The starting design is a 65-residue minibinder that lays its second strand along a strand of its target, a B30.2/SPRY domain-containing protein from Globodera, and rests a helix on the neighbouring surface. All structures and outcomes here are computed, and none has been tested experimentally.

Target: YRSVRAKEPIPKNPFGIFYYEVTIVGKRDSDSNICIGLASKQMPLDKCVGFYNGTYAYGSWGVFMGHAIEEGRAPRVGNPPAFGVGDVVGCGLNLATRQIIYTKNGQRLDTAGLFVNSAAELFPCITSYNFV

Starting binder: MKRVIVDLEQEEDPDNPLVLKLRAIQDIPDDVDAEAVAEYLANMLKDLVPNPDLITSITVEVIDV

Co-folded model of the target and the binder:
Amino acid sequence: YRSVRAKEPIPKNPFGIFYYEVTIVGKRDSDSNICIGLASKQMPLDKCVGFYNGTYAYGSWGVFMGHAIEEGRAPRVGNPPAFGVGDVVGCGLNLATRQIIYTKNGQRLDTAGLFVNSAAELFPCITSYNFV
Amino acid sequence: MKRVIVDLEQEEDPDNPLVLKLRAIQDIPDDVDAEAVAEYLANMLKDLVPNPDLITSITVEVIDV
């Protein structure tokens, strides 16, 4: 795994929504996977966001991942769409409710019941896994 | 309420070819300094770029919402 993580956390006590999105433009690596999400400060950069405890992500093979999601809900919530080259994928947080937000191509996906744990600092994070 | 929108574009990175554009959005109260929030968001997006020398543009928009 190869991760990049922001050095500053998402806003701690703001009003409204924090949101970021990524335009996937890529090369022809058919085995490439990308995860877009929110990491903890302690997650090593050789780990995948969403697979590490206390982190949350939307994976390109069509899955929502996260510690709070699995413990409070069924292990996977619905069947979110896969994404790849040409897609715009977003990850955000309602800062009042702590509900996670995922989008594909401007469309908000069904994330009912997907919340982040309340006190931890979270950091925008992108993981790629593509060289096997 | 204001919405601060920051867009970042980069050249294709041969070592990390999957992502060329990033955008961040944050809603803020009218009495919050939008320029300070834009700088914060821009730095956050720069941290998500493995090679910052490839960044070609950063643009900021503030709208009423």
């Amino acid at each position: 795994y190869r991760s990049v993580r922001a050095k500053e956390p998402i806003p701690k006590n703001p009003f409204g929504i924090f949101y970021y999105e990524v335009t996937i433009v890529g090369k022809r690596d058919s085995d490439s996977n990308i995860c877009i999400g929110l990491a903890s400060k302690q997650m090593p950069l050789d780990k995948c966001v969403g697979f590490y405890n206390g982190t949350y992500a939307y994976g390109s093979w069509g899955v929502f991942m996260g510690h709070a999601i699995e413990e409070g809900r069924a292990p996977r919530v619905g069947n979110p769409p896969a994404f790849g080259v040409g897609d715009v994928v977003g990850c955000g947080l309602n800062l009042a409710t702590r509900q996670i937000i995922y989008t594909k191509n401007g469309q908000r996906l069904d994330t009912a019941g997907l919340f982040v744990n309340s006190a931890a600092e979270l950091f925008p994070c992108i993981t790629s896994y593509n060289f096997v | 309420m204001k919405r601060v929108i920051v867009d970042l574009e980069q050249e294709e990175d041969p070592d990390n070819p999957l992502v060329l554009k990033l955008r961040a959005i944050q809603d803020i109260p009218d009495d919050v300094d939008a320029e300070a929030v834009a700088e914060y968001l821009a730095n956050m997006l720069k941290d998500l770029v493995p090679n910052p020398d490839l960044i070609t543009s950063i643009t900021v928009e503030v709208i009423d919402v």

Binder L18, K21, R23, I25 and D27 form backbone hydrogen bonds with target V25, T23, E21, Y19 and I17, respectively. From the helix, L41, M44 and L48 cover a hydrophobic patch that includes target F18, Y20 and P124. Each round alters the baseline, the best binder so far.

## Round 1

The L18N+L20I+Y40M change is predicted to be neutral for binding, so the baseline stays. Binder N18 keeps its backbone bond but leaves target I34, and I20 still touches target V25. M40 retains target P11 while giving up the tyrosine's contacts with E8 and P9, which therefore seem dispensable.

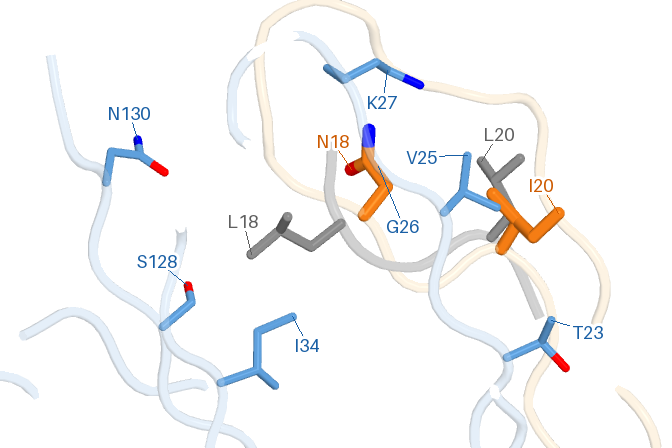
L18N+L20I near target V25 and I34, with old side chains gray, new ones orange and target residues blue. Only one of the repeated predictions is pictured each time, with dashes for its possible hydrogen bonds; the text counts only contacts that most of the models share.

## Round 2

The complex with the binder bearing V19N+K21Q is likely tighter, and this variant becomes the baseline. Where the valine leaned on target V22, N19 makes backbone bonds with target V25 and G26. Q21 stays paired with target T23, and the preceding loop gains bonds to target R28. Longer backbone pairing may explain the gain, though neither change is tested alone.

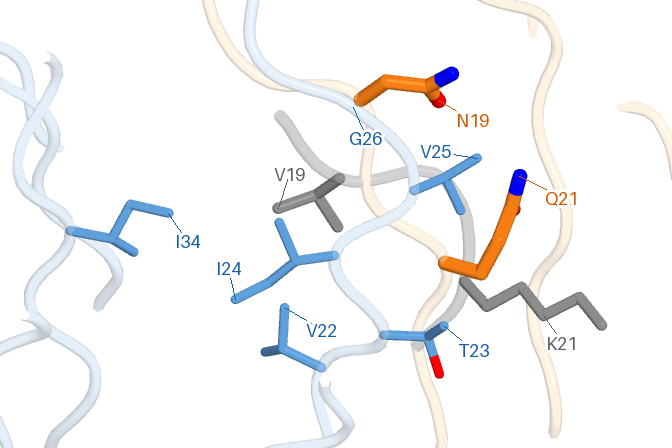
V19N+K21Q beside target V22, T23, V25 and G26.

## Round 3

Seemingly, the D15E+P29F+M44R variant's predicted affinity matches the baseline's, and it is set aside. Binder positions 15 and 29 keep their partners, target R2 and F15. R44 trades methionine's packing against target F18 and P124 for a salt bridge to E8, perhaps an even exchange.

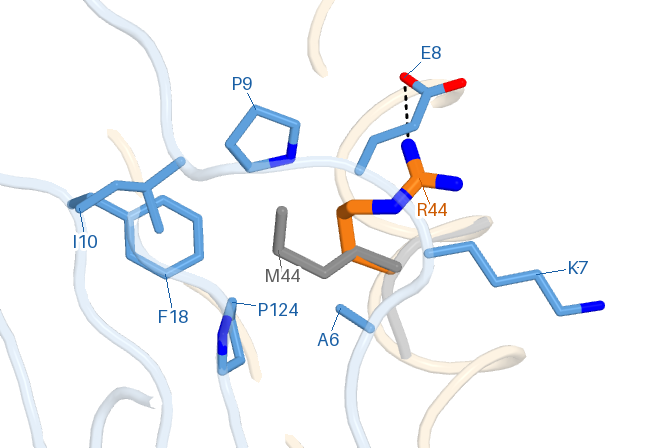
M44R near target E8, F18 and P124.

## Round 4

For Q21P+P29G+A36E, predicted affinity decreases relative to the baseline. Binder P21 keeps a backbone bond to target T23, but proline lacks an amide hydrogen and generally suits strands poorly. G29 only grazes target F15, which the old proline covered, and position 36 stays off the interface.

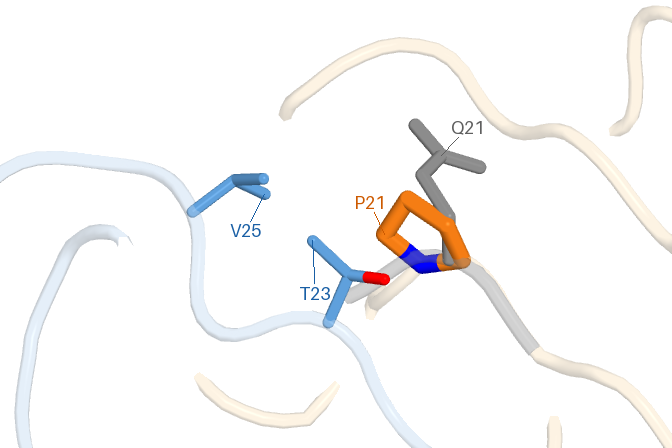
Q21P opposite target T23 and V25.

## Round 5

With L18R+L22G+L48K introduced, predicted affinity falls sharply. The variant has no reliable placement, so its contacts cannot be read. The three lost leucines lay against target I34, V22 and P124, among others, and swapping them for two charges and a glycine plausibly removes too much hydrophobic surface.

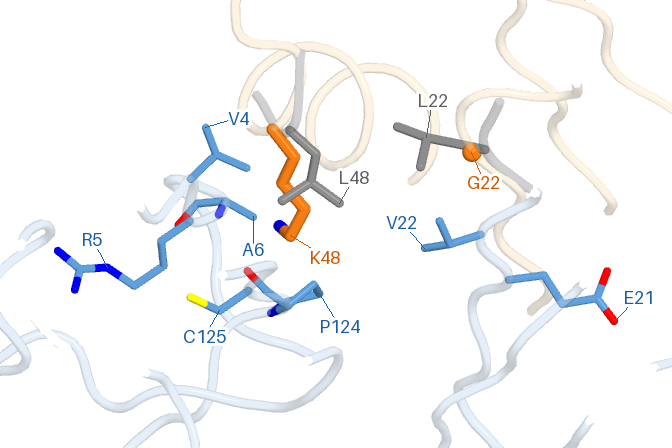
L48K+L22G, laid onto the earlier design's pose, near target V4, V22 and P124.

## Round 6

The model's output for L18G+L20R+P29G is impaired binding. Binder G18 loses the leucine's contacts with target K27, I34 and S128, and G29 leaves target F15. R20 brings a charge beside hydrophobic target V22 and I126 and no longer reaches I24. Any of the three could contribute.

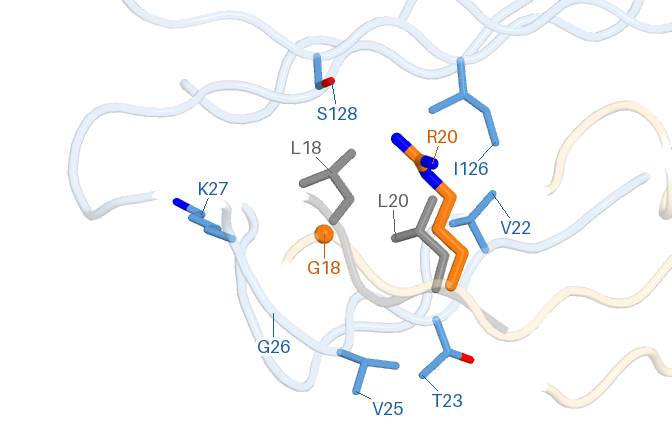
L20R+L18G near target V22, K27, I126 and S128.

## Round 7

The Q21F+R23Q+M44F change is predicted to hurt binding badly. Binder Q23 keeps its backbone bond to target E21 but cannot form arginine's salt bridge. F21 shifts its packing from target V25 to T23, and F44 adds A6 to methionine's contacts. The lost charge pair is a suspect, though the contacts hardly explain so large a drop.

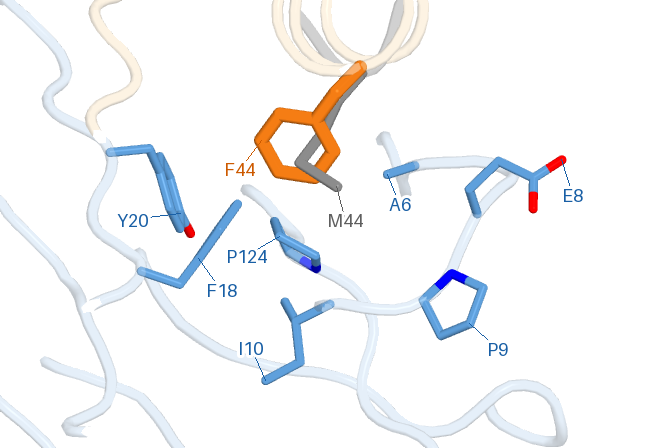
M44F among target A6, F18 and P124.

## Round 8

The complex with D13E+P14G+R23V is likely looser than the baseline's. Valine suits a strand, yet binder V23 again forfeits the salt bridge to target E21. Positions 13 and 14 also lose their backbone bonds to target R28, and a new bridge from binder D15 to R28 apparently does not compensate.

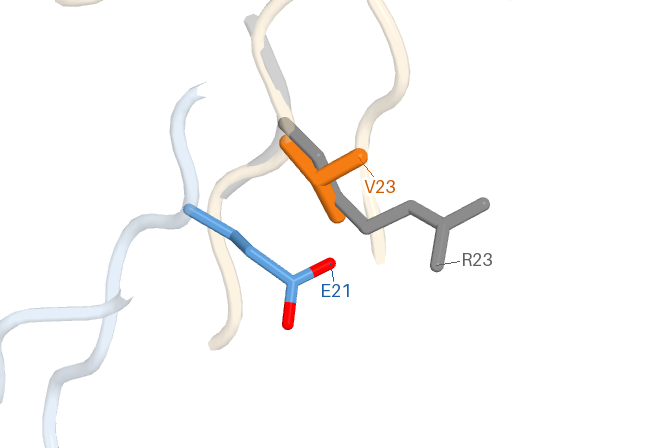
R23V opposite target E21.

## Round 9

The D15N+P17E+P50E variant's modelled affinity is higher, making it the new baseline. Binder E17 keeps the proline's contacts and adds salt bridges to target R2 and R28. E50 also pairs with R2, where proline merely brushed target V4, while N15 loses its bond to R2. Matching acids to these arginines is the probable benefit.

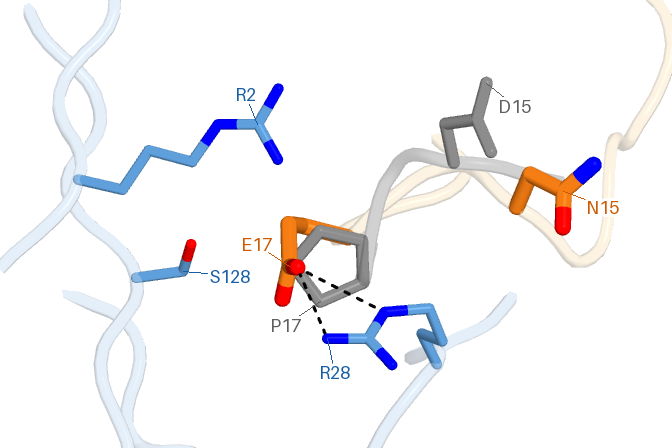
P17E+D15N near target R2 and R28.

## Round 10

For L20I+Q21K+D64N, predicted affinity is level with the baseline, which stands. Binder I20 keeps target V22 but loses I24. K21 preserves the backbone bond to target T23 and touches V25, and position 64 makes no lasting contact. Reversing K21Q at no evident cost hints that V19N mattered more in round 2.

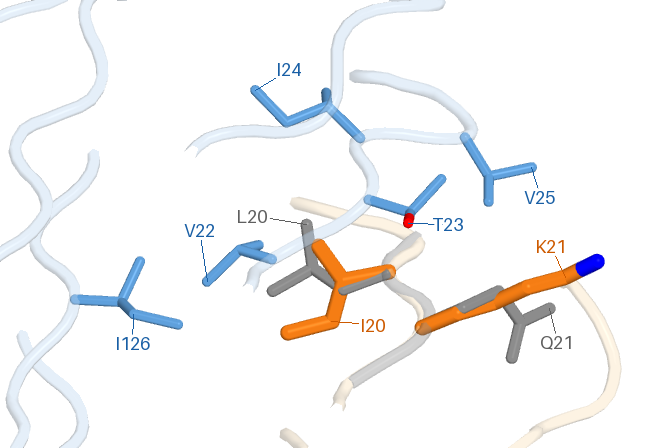
L20I+Q21K along target V22, T23, I24 and V25.

## Round 11

With L20V+V32E+Y40R introduced, computed affinity rises, and all three carry forward. Binder V20 retains target V22 but not I24, and E32 comes just within reach of target N13. R40 gives up tyrosine's contacts with target P9 and P11 and only skims E8. Although binder M44 gains target A6, the contacts offer no clear explanation.

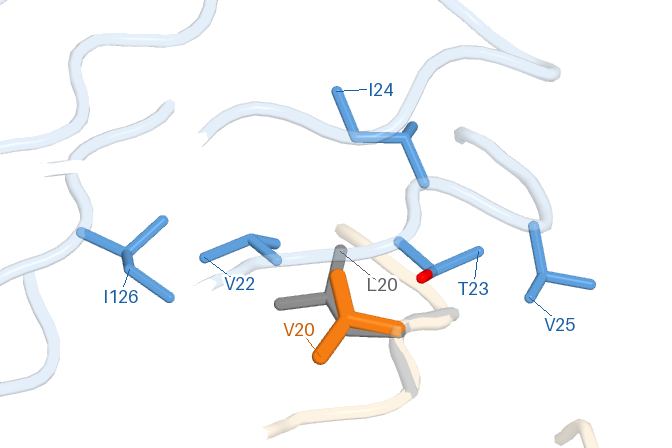
L20V beside target V22 and I24.

## Round 12

For E12W+R23H+P29W, the model predicts impaired binding. Binder W12 makes less contact with target V25 than glutamate did, while W29 stays on target F15. H23 touches target E21 but, being shorter and mostly uncharged, forms no salt bridge, a loss shared with rounds 7 and 8.

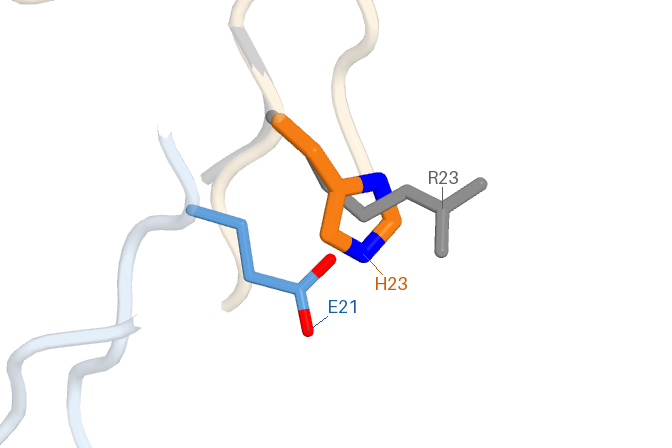
R23H opposite target E21.

## Round 13

The A24R+Q26H+D27E change is expected to hurt binding severely. Binder R24 reaches target F18 and Y20 as alanine could not, but H26 leaves target P11. E27 loses all of aspartate's contacts, including its bonds to target I17. Binder I25 also unpairs from target Y19, suggesting that this end of the strand peels away.

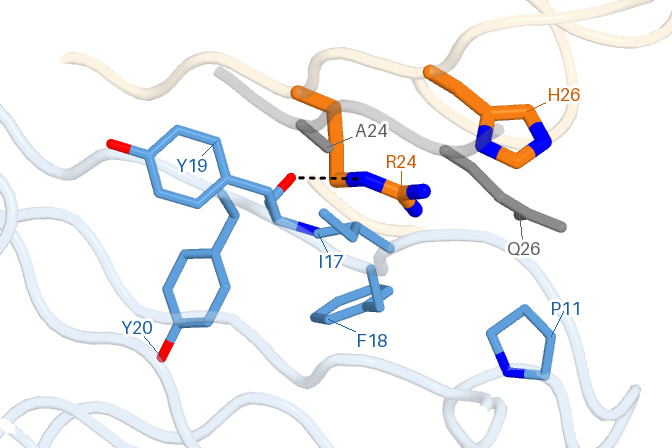
A24R+Q26H near target P11, I17, F18 and Y20.

## Round 14

The complex with N16W+L48D is likely far looser than the baseline's. Binder D48 bonds to the backbone of target A6 and keeps P124, but abandons V4, R5 and Y20. W16, like the asparagine, makes only glancing contact, and neighbouring E17 loses its bridge to target R28. As in round 5, charge at position 48 probably suits the hydrophobic patch poorly.

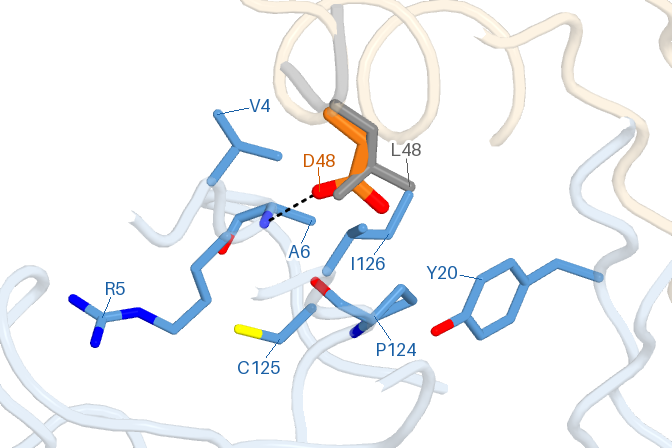
L48D among target V4, A6, Y20 and P124.

## Round 15

The N19T+P29G+D47S variant appears to have lower predicted affinity than the baseline. Binder T19 keeps both backbone bonds but packs against target V25 instead of G26. S47 preserves aspartate's contacts with target A6 and K7, though without a charge to complement the lysine. G29 again largely uncovers target F15, a plausible cost.

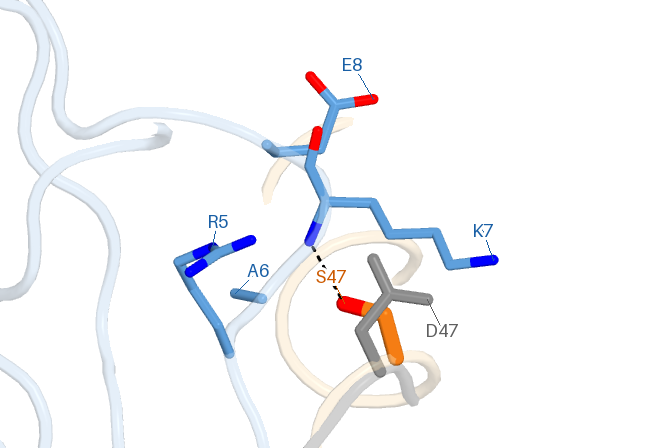
D47S beside target A6 and K7.

## Round 16

For E17D+N19T+M44I, computed affinity decreases. Binder D17 keeps both salt bridges, and T19 behaves as in round 15. Branched I44 loses methionine's contacts with target E8 and F18. Elsewhere, binder R23 loses its bridge to target E21, so the cost may be partly indirect.

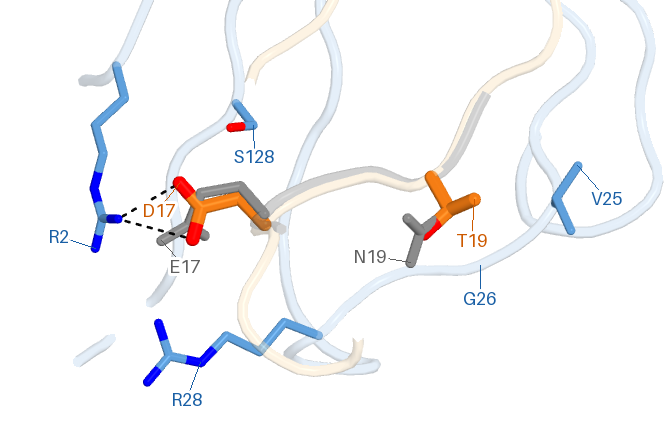
E17D+N19T near target R2, V25, G26 and R28.

## What the target wants

The best design comes from round 11 and carries D15N+P17E+V19N+L20V+K21Q+V32E+Y40R+P50E. It is predicted to bind far better than the start, with a confidently modelled interface.

Final binder: MKRVIVDLEQEEDPNNELNVQLRAIQDIPDDEDAEAVAERLANMLKDLVENPDLITSITVEVIDV

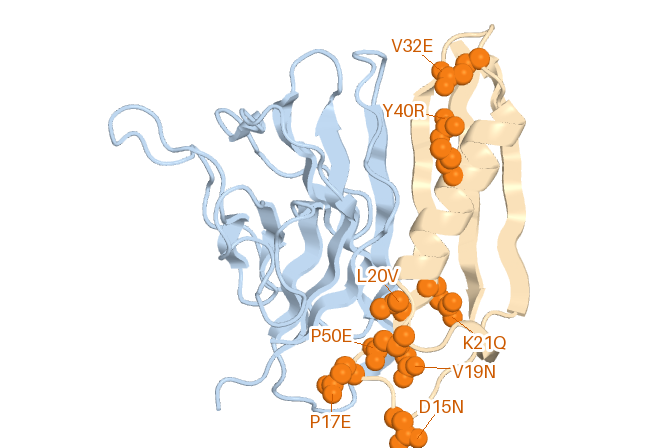
The final complex, with the target pale blue, the binder pale orange and side chains that differ from the start as orange spheres.

Because changes come in groups, lessons about single positions remain inferences. The predictions favor unbroken backbone pairing through binder positions 19, 21, 23, 25 and 27, with asparagine at 19 and aspartate at 27. They favor an acid at 17 between target R2 and R28, and arginine at 23 opposite target E21. The bridge from binder E50 does not persist in the final model.

They also favor leucine at binder positions 18, 22 and 48, a modest aliphatic residue at 20, and a side chain at 29 that covers target F15. Position 44 fares best with long, flexible methionine or arginine, while 40 needs no aromatic ring. Avoid charge at 48, glycine at 29 and replacement of R23, since every variant with one of these is predicted to bind more weakly.